Reshaping a minibinder against a DUF309 protein

The target is a DUF309 domain-containing protein from a Marinimicrobia bacterium: MKISLTKGSQKSDPFLFMLESVNEFEYFDKGIRYFNANQYKQAHKEWEILWKLIGNHPRRNGLKVFLQLTGIYQNIQLEKWDAVRYGIRIAGLRLCENITMIKALVEVASIERFLSVYVEKKISLKAFDELQIQRKWGRVHKDLGTK

The starting design is a 69-residue minibinder: FEMSEFLREAVAYLKANPDHLDEDEIEEIVEDVFDDNVDEDDPEYTRDVRKLLRETWEEVMAEKEEAEA

The predicted pose of the binder on its target:
Amino acid sequence: MKISLTKGSQKSDPFLFMLESVNEFEYFDKGIRYFNANQYKQAHKEWEILWKLIGNHPRRNGLKVFLQLTGIYQNIQLEKWDAVRYGIRIAGLRLCENITMIKALVEVASIERFLSVYVEKKISLKAFDELQIQRKWGRVHKDLGTK
Amino acid sequence: FEMSEFLREAVAYLKANPDHLDEDEIEEIVEDVFDDNVDEDDPEYTRDVRKLLRETWEEVMAEKEEAEA
Repeated sequence: MKISLTKGSQKSDPFLFMLESVNEFEYFDKGIRYFNANQYKQAHKEWEILWKLIGNHPRRNGLKVFLQLTGIYQNIQLEKWDAVRYGIRIAGLRLCENITMIKALVEVASIERFLSVYVEKKISLKAFDELQIQRKWGRVHKDLGTK
Repeated sequence: FEMSEFLREAVAYLKANPDHLDEDEIEEIVEDVFDDNVDEDDPEYTRDVRKLLRETWEEVMAEKEEAEA
């Protein structure tokens, strides 16, 4: 009797890049600017455009966590705690499944901490207001590892 | 049919953000929620979950149309 939940997401191609074109980077970065300005609906719209621009391709899955983060914060603002708890669990799963692609673009430690703290039910409104997505610049290729 | 707490939270999640989503994105989210909530060993439960999520989606789309009018 085996739970197979631990298998699918960790098998992403390590050479898969979420973003491939200048337009894709522009939508991604614009979404980050809106997110960091607490304009979660606008961030979501930019990332929705990016979602459709990429199309039905596995590299698009890296964007799921960002869309889910906008939903989490909107639901916090509306005090819809059931939706917040679901969103945090699902965003954590999608981050794990797509960590390699996401890690190439943004600092993941703050996102991981945010999602872990609320899974442990140490919830405060101030902690929710502190997440900022920090873009990594110039380092999106696999040769980052000189090991 | 009885909803687990996890499924109830999933339904709340789907209903929480209708205003900024288009139909294709809502459909993708519904599919993701479905995949996260099915029980492959219980086809009757799976059918009930699909029906619930379809009904939830229809409510979300109806509210979206009303807001846009």

The site is largely helical. At the start, the binder's first helix lies against target Asp82, Ala83, Arg85, Tyr86, Gly87 and Arg89. The following loop and second helix reach target His44, Trp51, Lys52, Lys64 and Arg94. All structures and binding effects here are computed, not measured. Each step modifies the best design so far and is compared with it.

1. Q: What does H20E + E25M do? A: The predicted effect is negative, and the variant has no reliable placement on the target. Binder His20, in the loop, rests on target His44, to which Glu25 in helix 2 hydrogen-bonds. Methionine cannot make the same bond, and Glu20 may bring unwelcome charge toward target Glu48. The starting design stays.

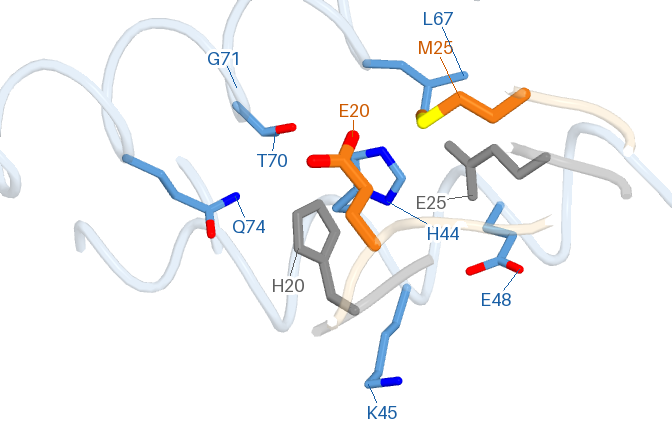
H20E + E25M near target His44 and Glu48, with old side chains gray, new ones orange and target residues blue. Only one of the repeated predictions is pictured each time, with dashes for its possible hydrogen bonds; only those that persist from model to model count as bonds in the text.

2. Q: How does E5R + L7T fare? A: Its predicted effect is positive, and both replacements are kept. Neither helix 1 position holds a steady target contact before or after. The binder shifts, however: its Asp19 gains a salt bridge to target Lys41, and its Asp32 settles against target Arg94. The benefit seems indirect and cannot be assigned to either replacement.

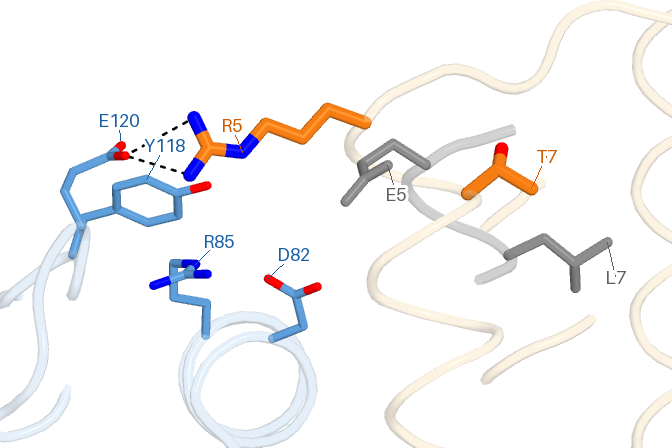
E5R + L7T, with target Asp82, Arg85, Tyr118 and Glu120.

3. Q: What follows from W57F? A: A strongly negative predicted effect, with no dependable binding position. Binder Trp57, in helix 3, has no steady target contact, so the interface does not explain this. The smaller ring may support the binder's own fold less well.

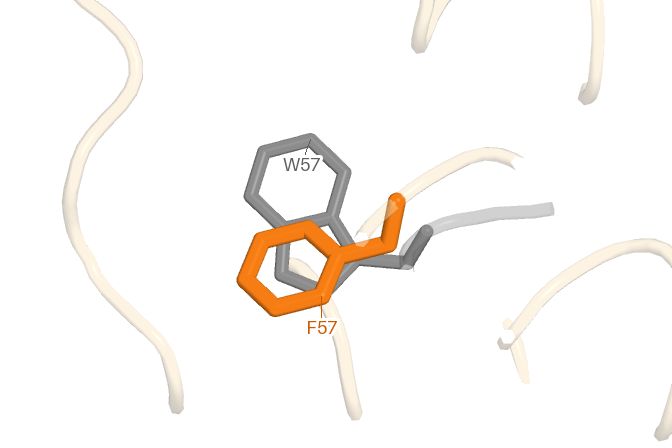
W57F, with no target residue close enough to draw.

4. Q: What about A16N + E28D? A: The predicted effect is strongly negative, leaving the binding position uncertain. Binder Ala16 touches target Lys80, while Glu28 lies against target Trp51 and Lys64 and forms a salt bridge with Arg60. Aspartate keeps the charge but may lack the reach; asparagine may crowd position 16.

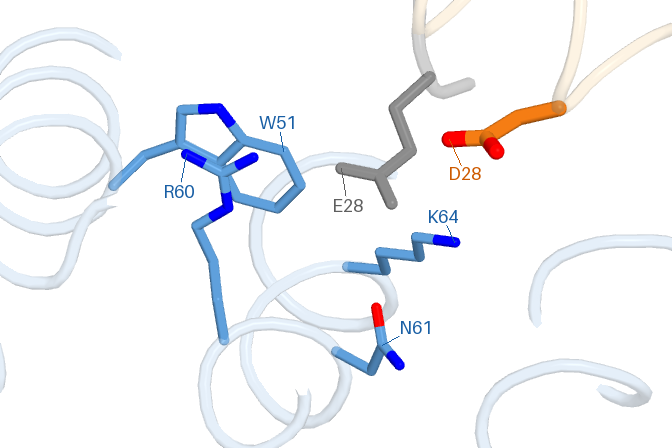
E28D, with target Trp51, Arg60 and Lys64.

5. Q: How does A10V + E25S compare? A: It has a large negative predicted effect and no convincing placement. Binder Ala10 sits against target Tyr86, where branched valine may not fit. Binder Glu25 hydrogen-bonds to target His44 and touches Leu67, both possibly beyond serine's reach. Either replacement could be responsible.

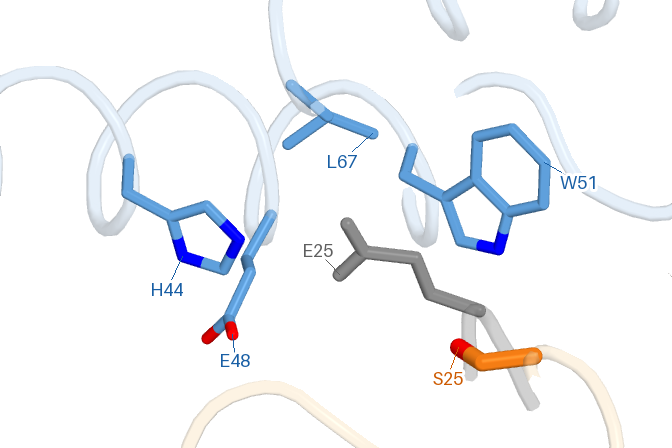
E25S, with target His44, Glu48 and Leu67.

6. Q: What does H20L do? A: The predicted effect is negative. Binder His20 only grazes target Glu48, whereas Leu20 lies against target His44 and Gln74 and makes a backbone hydrogen bond to His44. But the binder moves. Its Asp32 trades a salt bridge with target Lys64 for one with Arg94, Asp19 loses target Lys41, and Tyr13 leaves target Ile90. These losses appear to outweigh the gains.

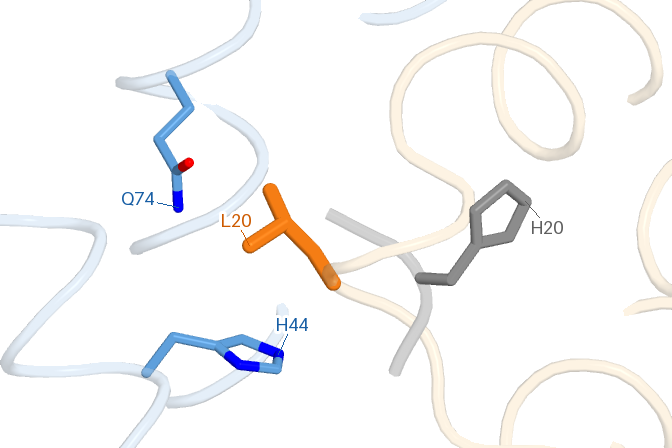
H20L, with target His44 and Gln74.

7. Q: What comes of F6L + L14F? A: The predicted effect is sharply negative, and no trustworthy arrangement emerges. Binder Phe6 rests on target Tyr86 and Arg89, while Leu14 has no steady target contact. The pair shrinks an interface side chain and enlarges another in the same helix, and this step cannot separate their effects.

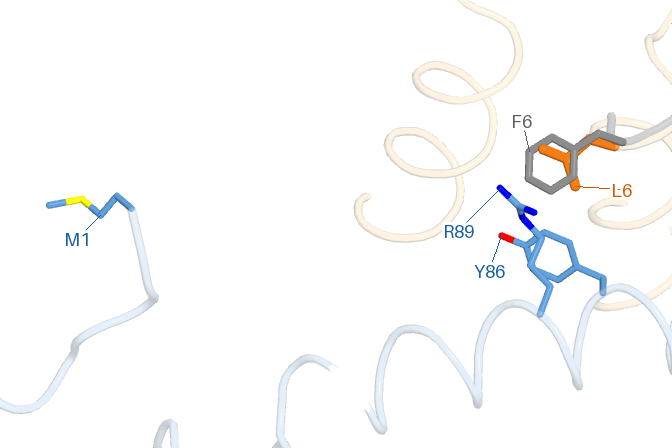
F6L, with target Met1, Tyr86 and Arg89.

8. Q: And D19Q + D35H? A: Strongly negative is the prediction, with the binder's placement unresolved. Binder Asp19, in the loop, forms a salt bridge with target Lys41 that neutral glutamine cannot keep. Asp35 has no steady partner on the target, though removing both acids may weaken attraction to the site's lysines and arginines.

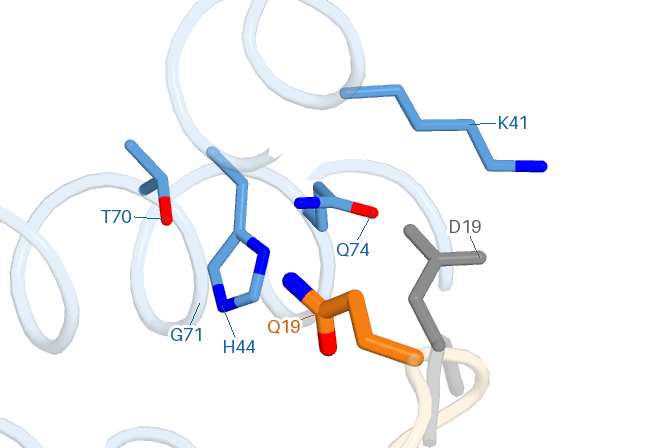
D19Q, with target Lys41, His44 and Gln74.

9. Q: What happens with R5E + N37D? A: The predicted effect is negative. Binder position 5 has no steady contact either way, but loop residue Asn37 loses its hydrogen bond to target Tyr86 on becoming aspartate. As the binder shifts, its Glu28 leaves target Trp51 and pairs with Arg94, Ile29 meets target Tyr86, and Asp19 loses target Lys41. The broken bonds may contribute.

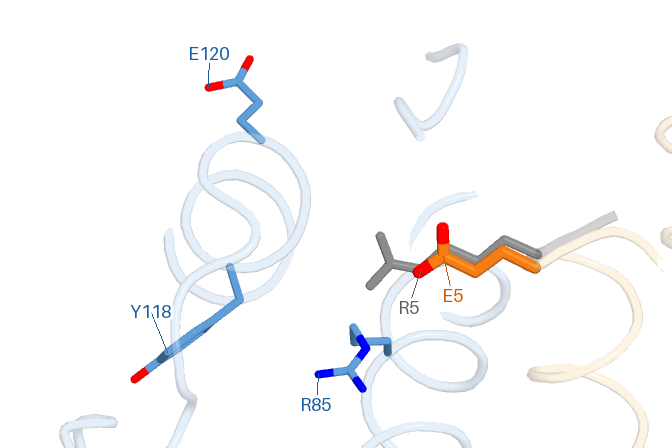
R5E, with target Arg85, Tyr118 and Glu120.

10. Q: How does R5E + V38P fare? A: Its predicted effect is strongly negative, without a credible binding position. Binder Arg5 has no steady contact and Val38 only brushes target Met1, so contacts explain little. Proline restricts the backbone and may distort the loop after helix 2.

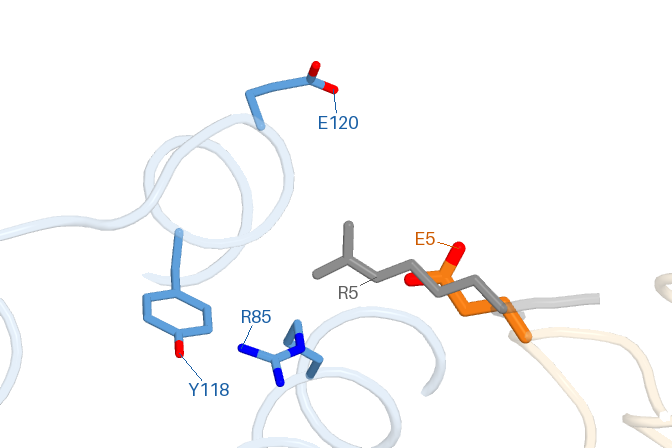
R5E beside target Arg85, Tyr118 and Glu120.

11. Q: What does D36N do? A: It has a negative predicted effect. Binder Asp36, in helix 2, forms a salt bridge with target Arg94; asparagine, similar in size but neutral, holds no steady contact. The shifted binder gains contacts with target Ala83, Leu67 and Tyr86, but its Tyr13 leaves target Ile90 and its Asp19 loses target Lys41. The charge at position 36 appears to matter.

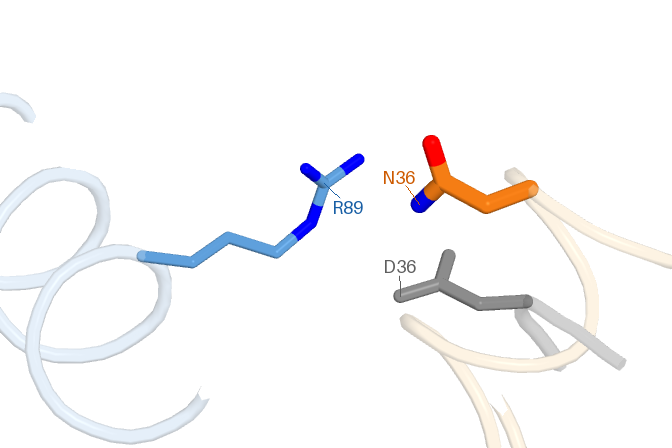
D36N, with target Arg89.

12. Q: What about F6L + F34I? A: The predicted effect is positive, and both are carried forward. Binder Leu6 rests on target Tyr86 and Arg89 as phenylalanine did, while position 34 has no steady contact with either side chain. The binder repositions: its Ala12 meets target Ala83 as Tyr13 leaves it, Ile29 meets target Tyr86, and Glu28 pairs with target Arg94. Binder Glu25 moves away from like-charged target Glu48, though Asp19 loses target Lys41. The new fit may explain the gain, but neither replacement is isolated.

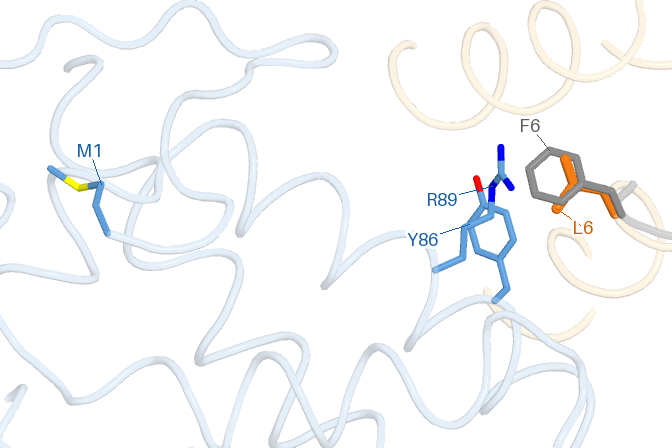
F6L beside target Met1, Tyr86 and Arg89.

13. Q: How does L14F + V30L compare? A: The predicted effect is heavily negative. Neither binder position has a steady target contact before or after, so contacts offer no explanation. Larger side chains may disturb packing between the binder's helices. L14F also appears in step 7, which casts suspicion on it without proving it the cause.

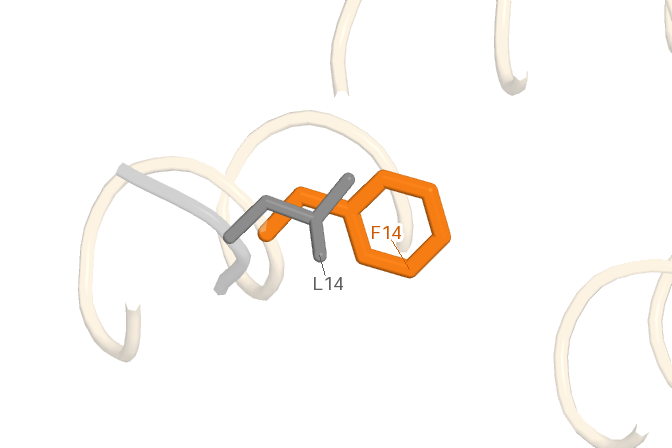
L14F, with no target residue within drawing range.

14. Q: What follows from A12V + E28M? A: A large negative predicted effect, and no reliable placement. Binder Ala12 fits against target Asp82 and Ala83, where valine may be too bulky. Binder Glu28 now forms salt bridges with target Lys64 and Arg94, which uncharged methionine cannot do.

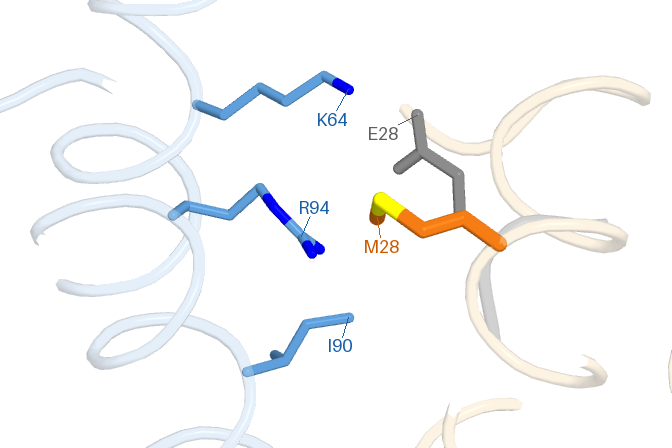
E28M, with target Lys64, Ile90 and Arg94.

15. Q: What does E9T do? A: The predicted effect is strongly negative. Binder Glu9 lies across target Asp82, Arg85 and Tyr86, whereas threonine reaches only Asp82. Glutamate's length, and perhaps its attraction to Arg85, seem worth more than relief from the like charge of Asp82.

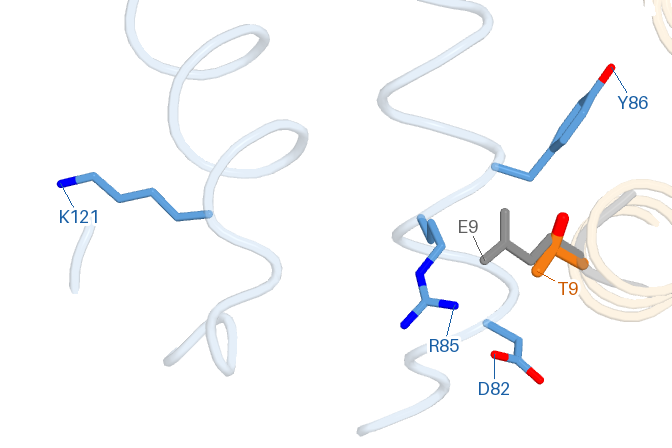
E9T, with target Asp82, Arg85 and Tyr86.

16. Q: And A10F? A: The prediction is a strongly negative effect, with no dependable binding position. Binder Ala10's methyl group sits directly against target Tyr86. A phenyl ring probably finds no room there, a reading that also fits valine in step 5.

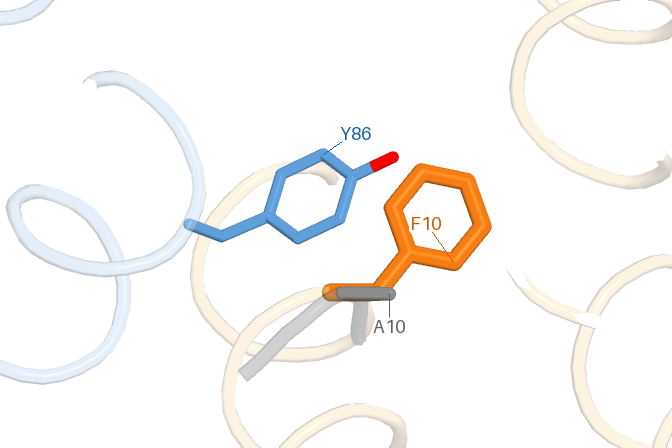
A10F, with target Tyr86.

17. Q: What comes of A10W + Y13L? A: The predicted effect is sharply negative, and the placement is uncertain. Tryptophan adds still more bulk where binder Ala10 meets target Tyr86. Binder Tyr13 spreads over target Tyr86, Gly87 and Ile90, a surface leucine may cover poorly. Crowding at position 10 could account for the result alone.

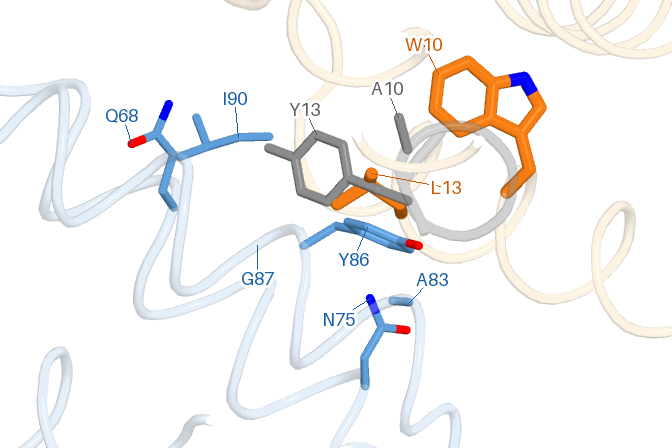
A10W + Y13L, with target Ala83, Tyr86, Gly87 and Ile90.

18. Q: How does R5E + L6I fare? A: Its predicted effect is negative. Binder Arg5 sits near like-charged target Arg85, but glutamate gains no steady contact in its place. Binder Ile6 keeps leucine's contacts with target Tyr86 and Arg89, yet Tyr13 loses target Ile90. Isoleucine's branching might nudge helix 1, though R5E could also be responsible.

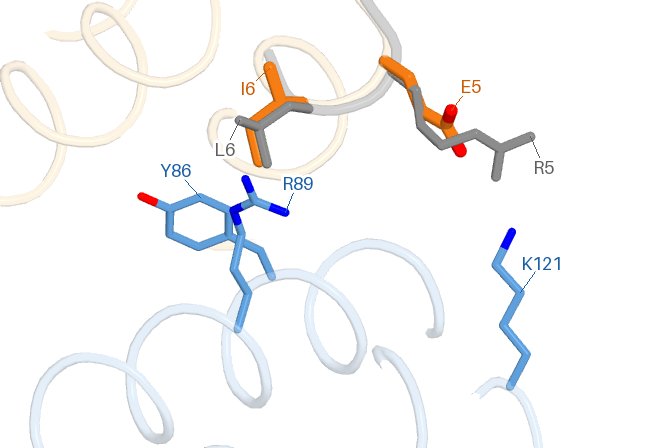
R5E + L6I, with target Tyr86, Arg89 and Lys121.

19. Q: What does H20L do in the present design? A: The predicted effect is positive, and the replacement is kept. Binder His20 hydrogen-bonds to target His44 and touches Leu67; Leu20 gives up His44 and lies against Leu67 and Gln68. A nonpolar side chain plausibly suits Leu67. The contrast with step 6 suggests that leucine's value depends on the binder's position, which changed in step 12.

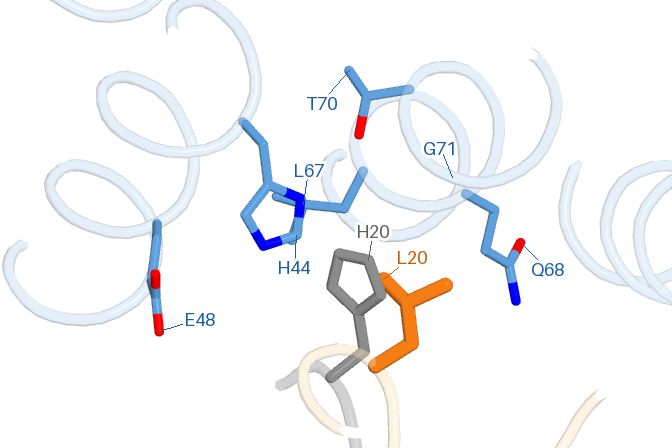
H20L, with target His44, Leu67 and Gln68.

The best design overall carries E5R + F6L + L7T + H20L + F34I. It is predicted to be far better than the start, and its modelled interface is well defined: FEMSRLTREAVAYLKANPDLLDEDEIEEIVEDVIDDNVDEDDPEYTRDVRKLLRETWEEVMAEKEEAEA

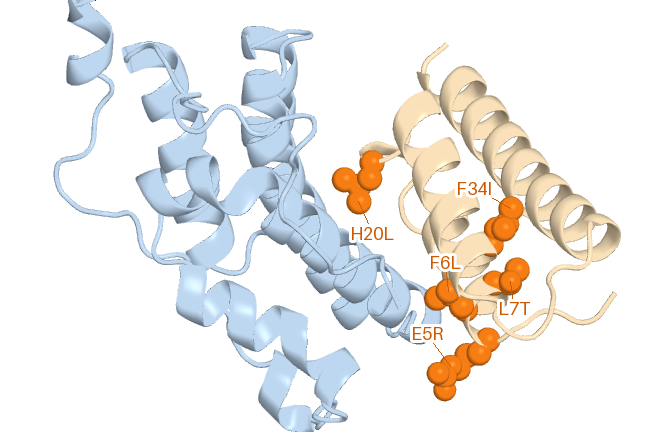
The final complex, with the target pale blue, the binder pale orange and side chains that differ from the start as orange spheres.

What does this target want from a binder? The predictions favor close packing around target Tyr86. Binder Leu6 covers Tyr86 and Arg89, a small Ala10 lets helix 1 approach closely, and Tyr13 and Ile29 span Tyr86 and Ile90. Nearby, binder Glu9 supplies a long side chain across target Asp82, Arg85 and Tyr86, Ala12 fits against Ala83, and Arg8 pairs with Asp82. In the binder's loop, Asn17 hydrogen-bonds to target Asn75, and leucine at position 20 suits target Leu67 in the final arrangement.

They also favor acids along helix 2. Binder Glu25 pairs with target Lys64 and Arg94, Glu28 with Arg94, and Asp32 and Asp36 with Arg89; Asp32 also hydrogen-bonds to Tyr86.

The predictions argue against bulk at binder position 10, a short side chain at 9, a neutral one at 36, and shrinking Trp57. Replacing Glu25 or Glu28, or enlarging Ala12 or Leu14, also looks risky, although those changes appear only in pairs.